# Side-chain replacements in a nanobody against a DUF3906 family protein

The starting design is a nanobody (VHH) modelled against a DUF3906 family protein from Paenibacillaceae, with CDR2 resting on a target helix and CDR3 running alongside a neighbouring strand. All structures, and the effect of every sequence change, come from computational prediction rather than measurement.

Target sequence: MFLYKIELQLPEGKQAHLIVLAATDEKAFSYVESHVQRHYLHMPELQSIAIVEKKRTDPGSGYLIEG

Starting nanobody: QVQLQESGGGLVQPGSSLRLSCAASGFTFEDHAMHWVRQAPGKGPEWVSIIFLLGGIKNYATSVKGRFSISRDNPSKTLYLQMNSLRPEDSAVYYCARDRGGIIDLGGNLDSIDYRGQGTQVTVSS

Predicted complex (target, then binder):
Amino acid sequence: MFLYKIELQLPEGKQAHLIVLAATDEKAFSYVESHVQRHYLHMPELQSIAIVEKKRTDPGSGYLIEG
Amino acid sequence: QVQLQESGGGLVQPGSSLRLSCAASGFTFEDHAMHWVRQAPGKGPEWVSIIFLLGGIKNYATSVKGRFSISRDNPSKTLYLQMNSLRPEDSAVYYCARDRGGIIDLGGNLDSIDYRGQGTQVTVSS
Repeated sequence: MFLYKIELQLPEGKQAHLIVLAATDEKAFSYVESHVQRHYLHMPELQSIAIVEKKRTDPGSGYLIEG
Repeated sequence: QVQLQESGGGLVQPGSSLRLSCAASGFTFEDHAMHWVRQAPGKGPEWVSIIFLLGGIKNYATSVKGRFSISRDNPSKTLYLQMNSLRPEDSAVYYCARDRGGIIDLGGNLDSIDYRGQGTQVTVSS
């Protein structure tokens, strides 16, 4: 089980990051659609989707996110 | 081994509709974003559309947006392209193509394709 950080490129140079637990890279990607649909009122025109960080899930695992 | 088999092309008049199908085998279909790409005689390949793993995220080339609709049925391992309001400039061989993953460019990047089928011919003429 891995902790993923997925970067979403949005129009006008905007970004969003999704943090998700998944067993594989493919499963991590498969979770993107529902999270995006639940978060936004209208589906945004995503420009790219990329896994930018991946680590094993151990106690204390996490990502530092600068605002 | 990865296999992609397109079907549904034909000769039609301008303004007609066609639905292309692509049967996928030899890989876990639902683990990949999928593309349609077309190539007219004497031209380079042109990206047409992408659909993400579960079908909720889609994008289109500007030349087909509003006329074409991409979809997928993951249980049957099948990709579709609904083509409406066909024009003579849509005439091409249409290829089903698999995205290799990793970084998925939703604005159309032919370099992200690792496999494509043999294609199906679409001809739009009066």

Numbering is sequential along each chain and follows no antibody scheme. In CDR2, Phe52 lies against target Phe29, Glu33 and Ile49, while the backbone from Leu53 to Ile57 hydrogen-bonds to Glu33. In CDR3, Ile104 and Leu106 pair their backbones with target Ile49 and Gln47, respectively. Framework Lys65 forms a salt bridge with target Glu45, and Asp31 in CDR1 sits near the like-charged target Glu26. This design is the first lead, and each mutant is built on and compared with the current lead.

## D105P/L106F

Both replacements fall in CDR3, where Asp105 grazes target Gln47 and Ser48, and Leu106 rests on Leu46, Gln47 and Ile49. The mutant outperforms the starting design in silico and becomes the current lead. Phe106 adds contact with target Ser48, binder Phe52 reaches target Val32, and binder Gly102 gains a backbone hydrogen bond with target Ile51. Proline may settle the loop into this longer strand pairing, although either replacement could be responsible.

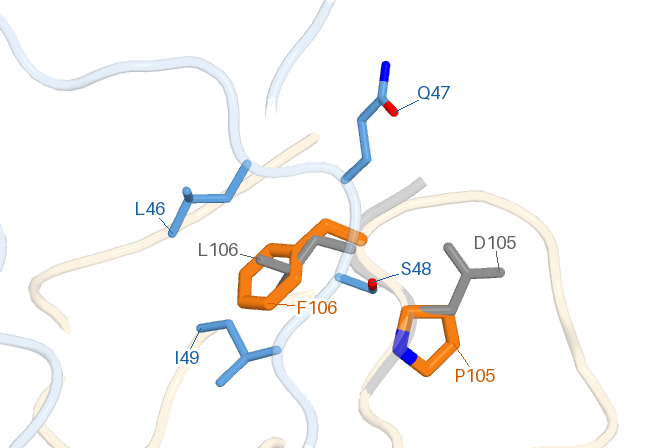
L106F and D105P beside target Leu46, Gln47, Ser48 and Ile49, with old side chains gray, new ones orange and target residues blue. Only one of the repeated predictions is pictured each time, with dashes for its possible hydrogen bonds; a bond that most other predictions lack is treated as absent in the text.

## L54R/I104W

Leu54 in CDR2 contacts target Glu33, while Ile104 in CDR3 leans on target Phe29 and pairs with Ile49. Predicted binding is far worse, and the mutant is dropped. No reliable pose emerges. Arginine might seem a natural partner for glutamate, but it could disturb the backbone bonds already there, or tryptophan could be too large for the space beside Phe29.

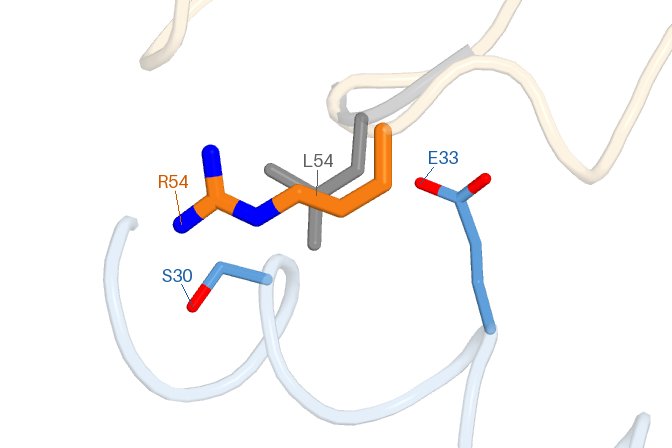
L54R with target Ser30 and Glu33.

## I57L/D99G

In the current lead, Ile57 of CDR2 touches target Glu33, Met43 and Leu46, whereas Asp99 of CDR3 has no persistent target contact. The pair underperforms by a wide margin in silico, and the nanobody cannot be placed with confidence. Leucine's different branching may fit poorly, or glycine may loosen CDR3.

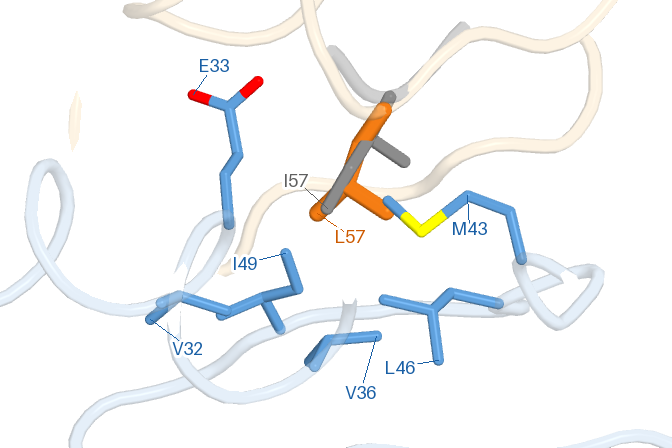
I57L among target Val32, Glu33, Val36, Met43, Leu46 and Ile49.

## F52T/I104L

Binder Phe52 and Ile104 converge on target Phe29 from different loops, and Phe52 also covers Val32, Glu33 and Ile49. This mutant is predicted to bind far worse. Its position on the target is uncertain, but shrinking the ring to a small polar group while reshaping its partner plausibly breaks up the hydrophobic centre of the interface.

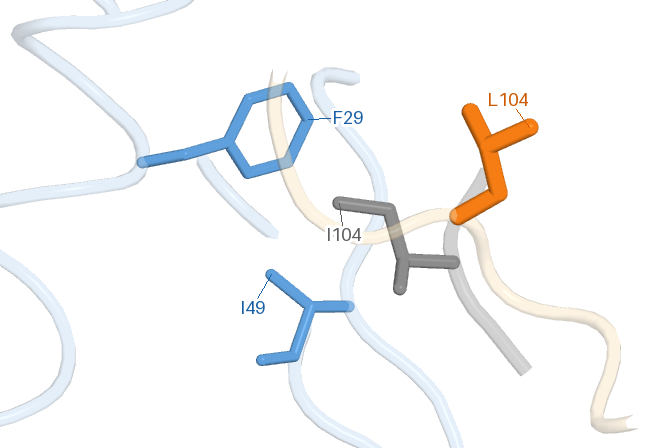
I104L next to target Phe29 and Ile49.

## G56L/G107N

Gly56 in CDR2 offers target Glu33 only a backbone hydrogen bond, and Gly107 in CDR3 makes no lasting contact. Predicted binding improves, and both replacements pass into the current lead. Leu56 keeps the hydrogen bond and lays its side chain against Glu33, while Asn107 just brushes target Gln47. Extra coverage of the helix is a likely contributor, though replacing either glycine could also restrain its loop.

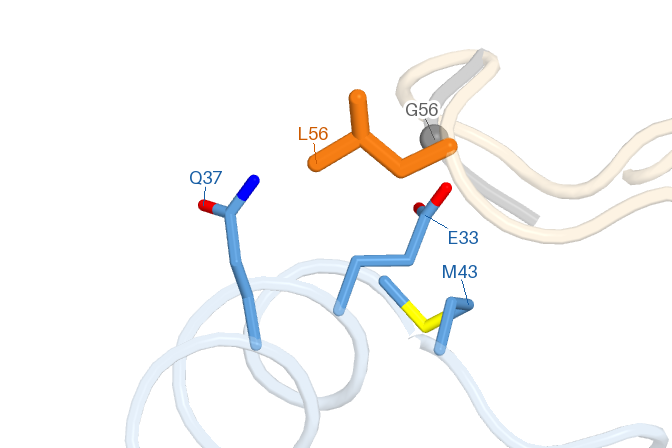
G56L with target Glu33, Gln37 and Met43.

## F52W/L56I

Within CDR2, Phe52 spans target Phe29, Val32, Glu33 and Ile49, and Leu56 sits on Glu33. In silico, the mutant falls far short of the current lead. Ile56 reaches target Gln37 and Met43, but Trp52 loses Val32. Binder Asp31 and Ile104 also come off target Glu26 and Phe29, and the bond from Gly102 to target Ile51 disappears. Such scattered losses suggest that the larger ring wedges the surfaces apart.

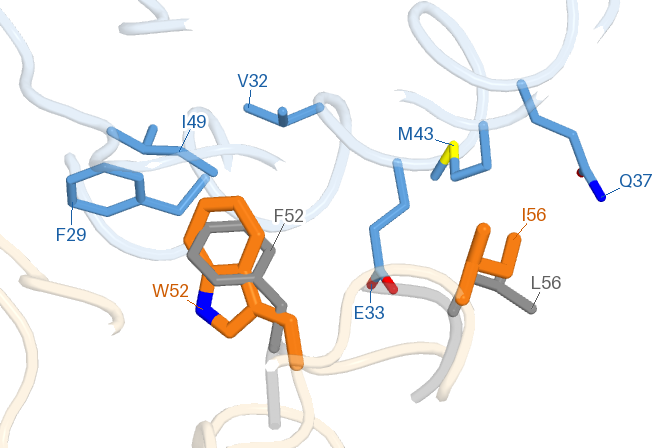
F52W and L56I facing target Phe29, Val32, Glu33, Gln37, Met43 and Ile49.

## G55A/L56Y

Binder Gly55 and Leu56 both hydrogen-bond to target Glu33 through the backbone, and the leucine also rests against it. Predicted binding is essentially unchanged, so the current lead stays. The bonds persist and Tyr56 extends to target Gln37. The turn apparently has room for a methyl group at 55 and a ring at 56, without net benefit.

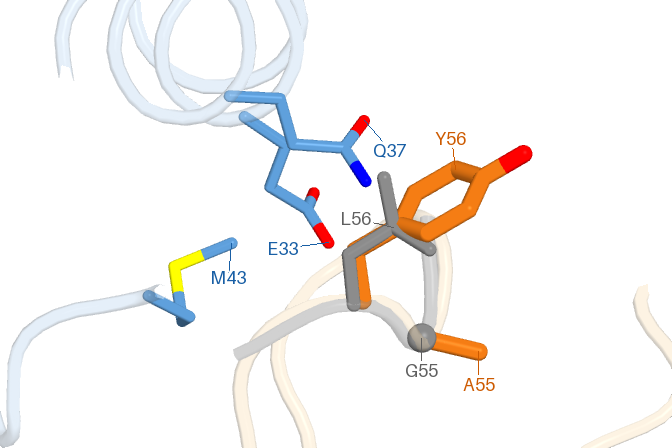
L56Y and G55A near target Glu33, Gln37 and Met43.

## P105L/F106L

In CDR3, Pro105 skims target Gln47 and Ser48, and Phe106 lies along Gln47, Ser48 and Ile49. The mutant underperforms in silico. Leu105 remains peripheral, and Leu106 keeps the strand pairing and picks up target Leu46, which binder Ile57 releases. These small shifts do not explain the decline, which may reflect the loss of proline's restraint on the loop.

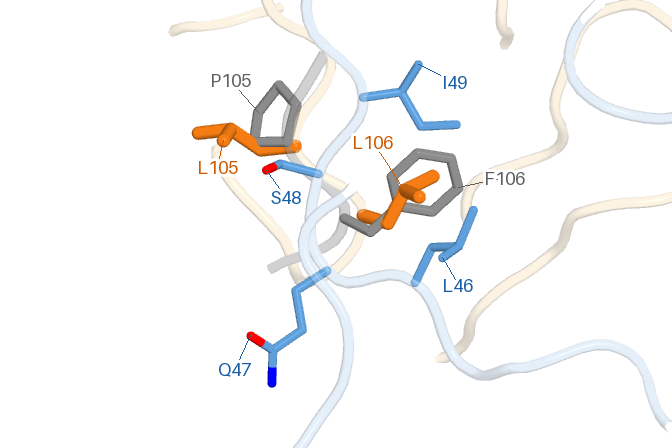
F106L and P105L along target Leu46 to Ile49.

## G55H/G102F

Both binder glycines make backbone hydrogen bonds, Gly55 to target Glu33 and Gly102 to target Ile51. Binding is predicted to be worse. Phe102 retains its bond and adds side-chain contact with Ile51, and binder Leu56 reaches target Gln37 and Met43, but His55 loses its bond and scarcely meets Glu33. Disturbing the CDR2 turn may cost more than the added contacts return.

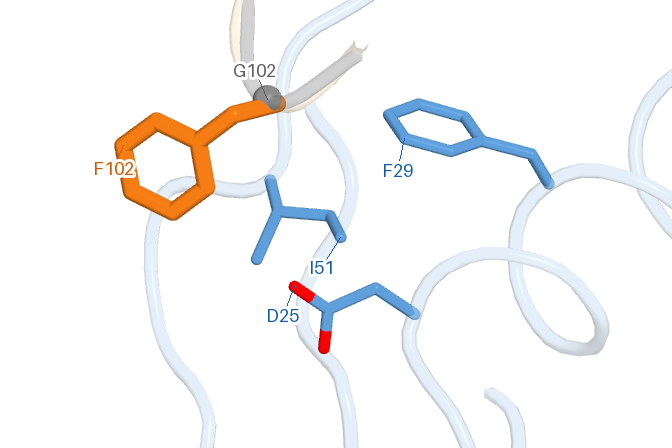
G102F with target Asp25, Phe29 and Ile51.

## L56T/F106L

Binder Leu56 covers Glu33 on the target helix, and Phe106 covers Gln47 to Ile49 on the strand. The mutant performs on a par with the current lead in silico and is not adopted. Thr56 adds a hydrogen bond to Glu33 and touches target Gln37, while Leu106 gains target Leu46. Polar contact seems able to replace nonpolar contact at 56, and a ring at 106 appears dispensable.

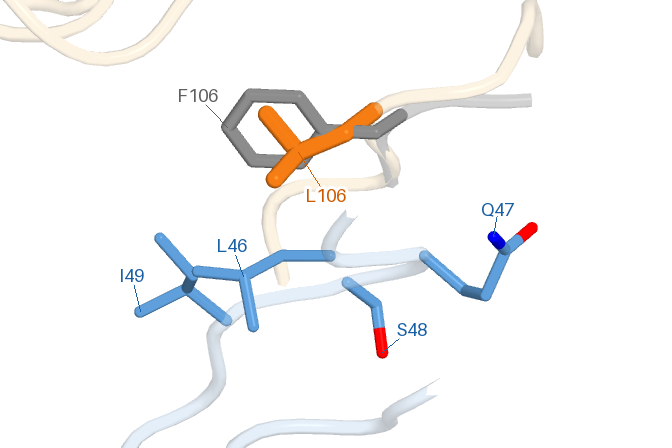
F106L against target Leu46, Gln47, Ser48 and Ile49.

## F52H/I57H

Phe52 and Ile57 of CDR2 both touch target Glu33, and between them cover Phe29, Val32, Met43, Leu46 and Ile49. The double histidine mutant is predicted to bind far worse and yields no dependable pose. Polar imidazole rings are probably poor partners for this largely hydrophobic patch.

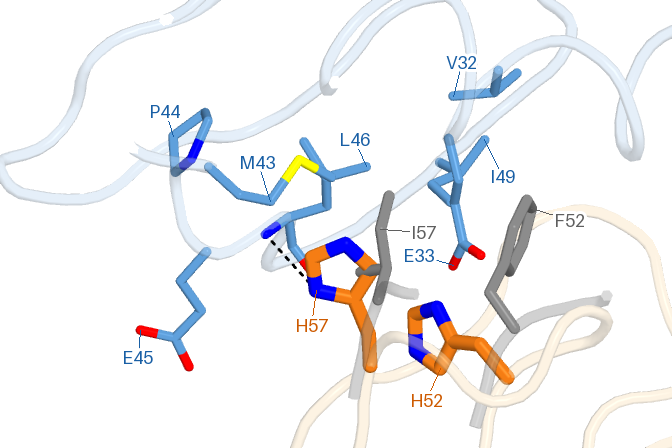
I57H and F52H with target Val32, Glu33, Met43 to Leu46, and Ile49.

## L56S/P105N

Binder Leu56 lies on target Glu33, while Pro105 lightly touches target Gln47 and Ser48. There is little change in predicted binding, and the current lead is retained. Ser56 hydrogen-bonds to target Glu33 and Gln37, but binder Ile57 loses its backbone bond to Glu33 and Lys65 its salt bridge to target Glu45. Gains and losses may cancel, and asparagine, common in turns, may stand in for proline better than leucine does.

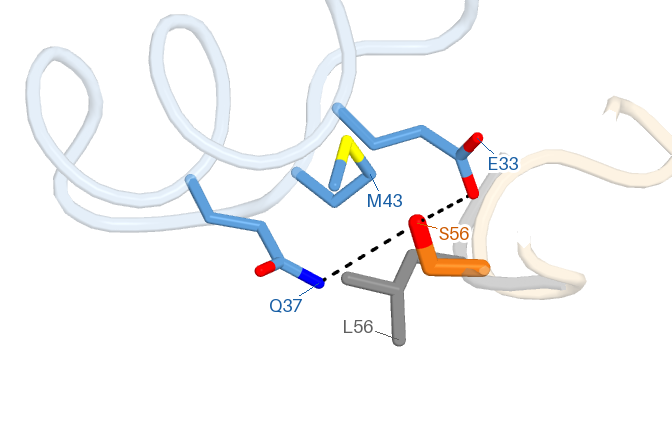
L56S beside target Glu33, Gln37 and Met43.

## D31E/G55T

Asp31 in CDR1 touches target Glu26, and Gly55 in CDR2 bonds to target Glu33. This combination underperforms severely in silico. Glu31 brings its negative charge close to Glu26, while Thr55 keeps the backbone bond. Binder Leu56 gains target Gln37 and Met43, and Ile57 gains target Ile49. Charge repulsion, or strain from a β-branched residue in the turn, could outweigh these additions.

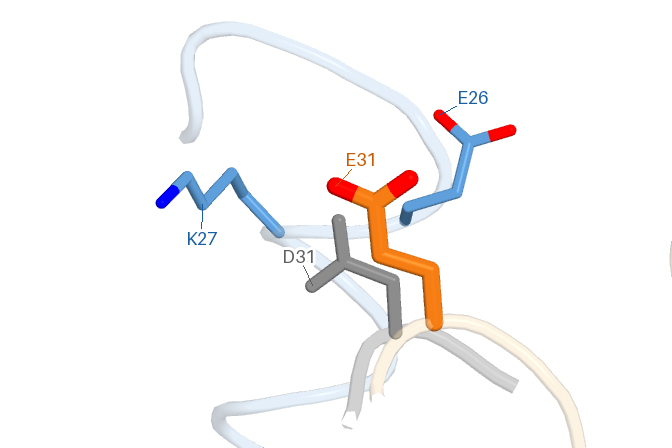
D31E near target Glu26 and Lys27.

## D31K/L53Y

Binder Asp31 adjoins target Glu26, and Leu53 in CDR2 rests on target Phe29 and Ser30. Predicted binding drops sharply. Lys31 touches Glu26 without forming a salt bridge, Tyr53 loses Ser30, and binder Gly102 unpairs from target Ile51, although Phe106 gains target Leu46. The bulkier tyrosine may shift the nanobody on the helix, and the charge reversal offers no evident compensation.

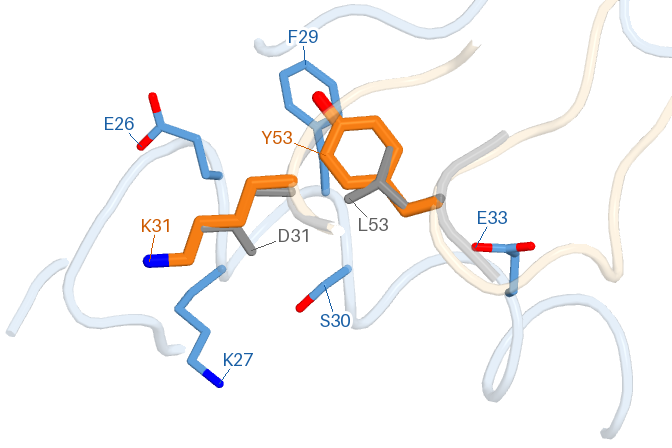
L53Y and D31K with target Glu26, Lys27, Phe29, Ser30 and Glu33.

## I103T/N107H

In CDR3, Ile103 sits over target Ala50 and Asn107 grazes target Gln47. The mutant roughly matches the current lead in silico, and neither replacement is kept. Thr103 still meets Ala50, and His107 hydrogen-bonds to the Gln47 backbone. Position 103 seems to tolerate polarity, and the new bond may merely replace one to water.

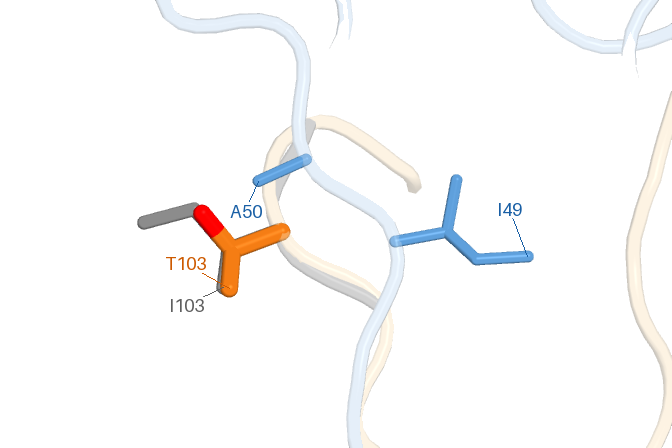
I103T beside target Ile49 and Ala50.

## D31R/F52H

Binder Asp31 borders target Glu26, while Phe52 nestles among target Phe29, Val32, Glu33 and Ile49. The prediction is for far worse binding, with no trustworthy pose. Since every mutant altering Phe52 fares similarly, losing its phenyl ring is a likely cause, though the arginine may also contribute.

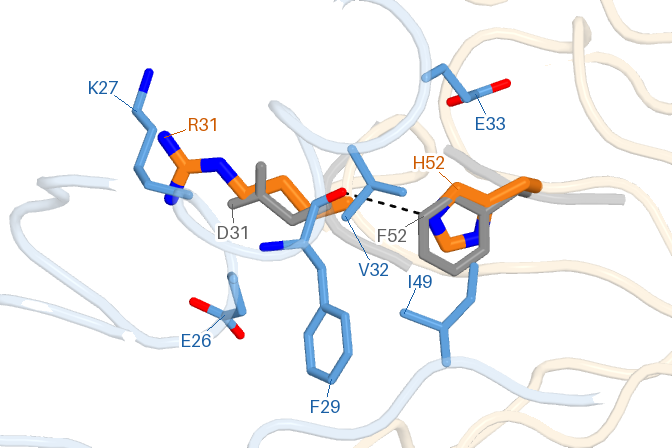
F52H and D31R among target Glu26, Lys27, Phe29, Val32, Glu33 and Ile49.

## I103H/F106L

Along the target strand, binder Ile103 contacts Ala50 and binder Phe106 contacts Gln47, Ser48 and Ile49. The mutant outperforms the current lead in silico and takes its place. His103 stays on Ala50, and Leu106 takes up target Leu46 as binder Ile57 lets it go. Because F106L brings no net gain in its other pairings, histidine is the likelier contributor, but it is never tested alone and the contacts do not reveal why it would help.

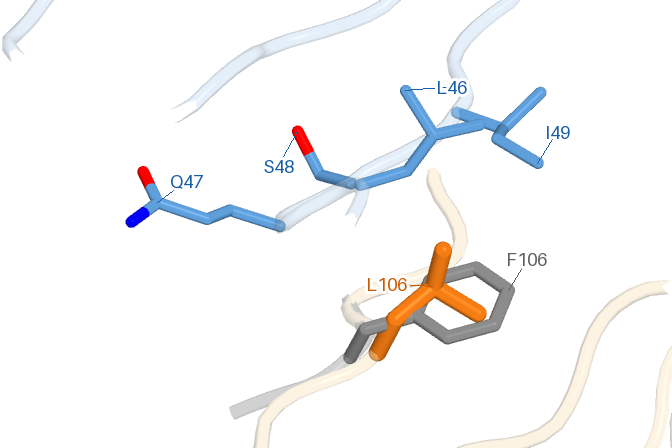
F106L alongside target Leu46 to Ile49.

## G56L/I103H/D105P/G107N

The best design overall carries these four replacements, with position 106 back at its original leucine. It is predicted to bind far better than the starting design, and its interface is modelled with confidence.

Final nanobody: QVQLQESGGGLVQPGSSLRLSCAASGFTFEDHAMHWVRQAPGKGPEWVSIIFLLGLIKNYATSVKGRFSISRDNPSKTLYLQMNSLRPEDSAVYYCARDRGGHIPLNGNLDSIDYRGQGTQVTVSS

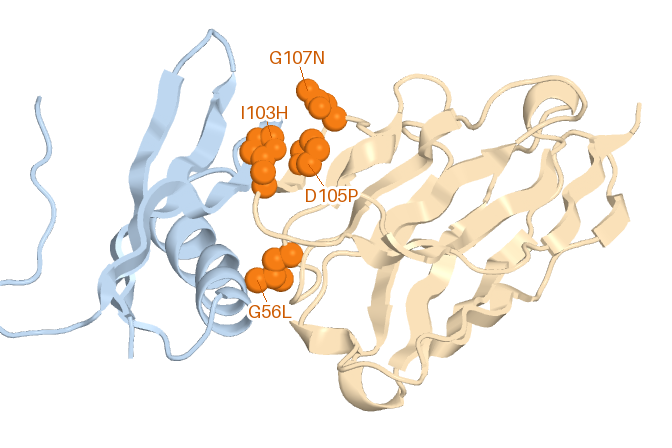
The whole final complex, with the target pale blue, the binder pale orange and side chains that differ from the start as orange spheres.

## What the target wants from a binder

The predictions favor backbone hydrogen bonding on either side of a hydrophobic centre. Binder residues 53 to 57 wrap target Glu33, while Gly102, Ile104 and Leu106 pair with target Ile51, Ile49 and Gln47. Between them, binder Phe52, Leu53 and Ile104 gather on target Phe29, and at the edge Lys65 meets target Glu45. Because all replacements come in pairs, preferences at single positions remain inferences.

The favored binder keeps phenylalanine at 52, the original aliphatic residues at 53, 54, 57 and 104, and glycine or alanine at 55. The rim is more permissive. Position 56 accepts leucine, tyrosine, threonine or serine, and 106 accepts leucine or phenylalanine. Histidine at 103, proline at 105 and asparagine at 107 each accompany a predicted gain.

The changes to avoid are larger, smaller or more polar residues at 52, reshaped side chains at 57 or 104, and bulk at 55. Glutamate, lysine and arginine at 31 all appear in mutants predicted to bind far worse, so a nearby target glutamate is not reason enough to add positive charge. Extra contacts at the rim do not rescue predicted binding when the hydrophobic centre or the turn around Glu33 is disturbed.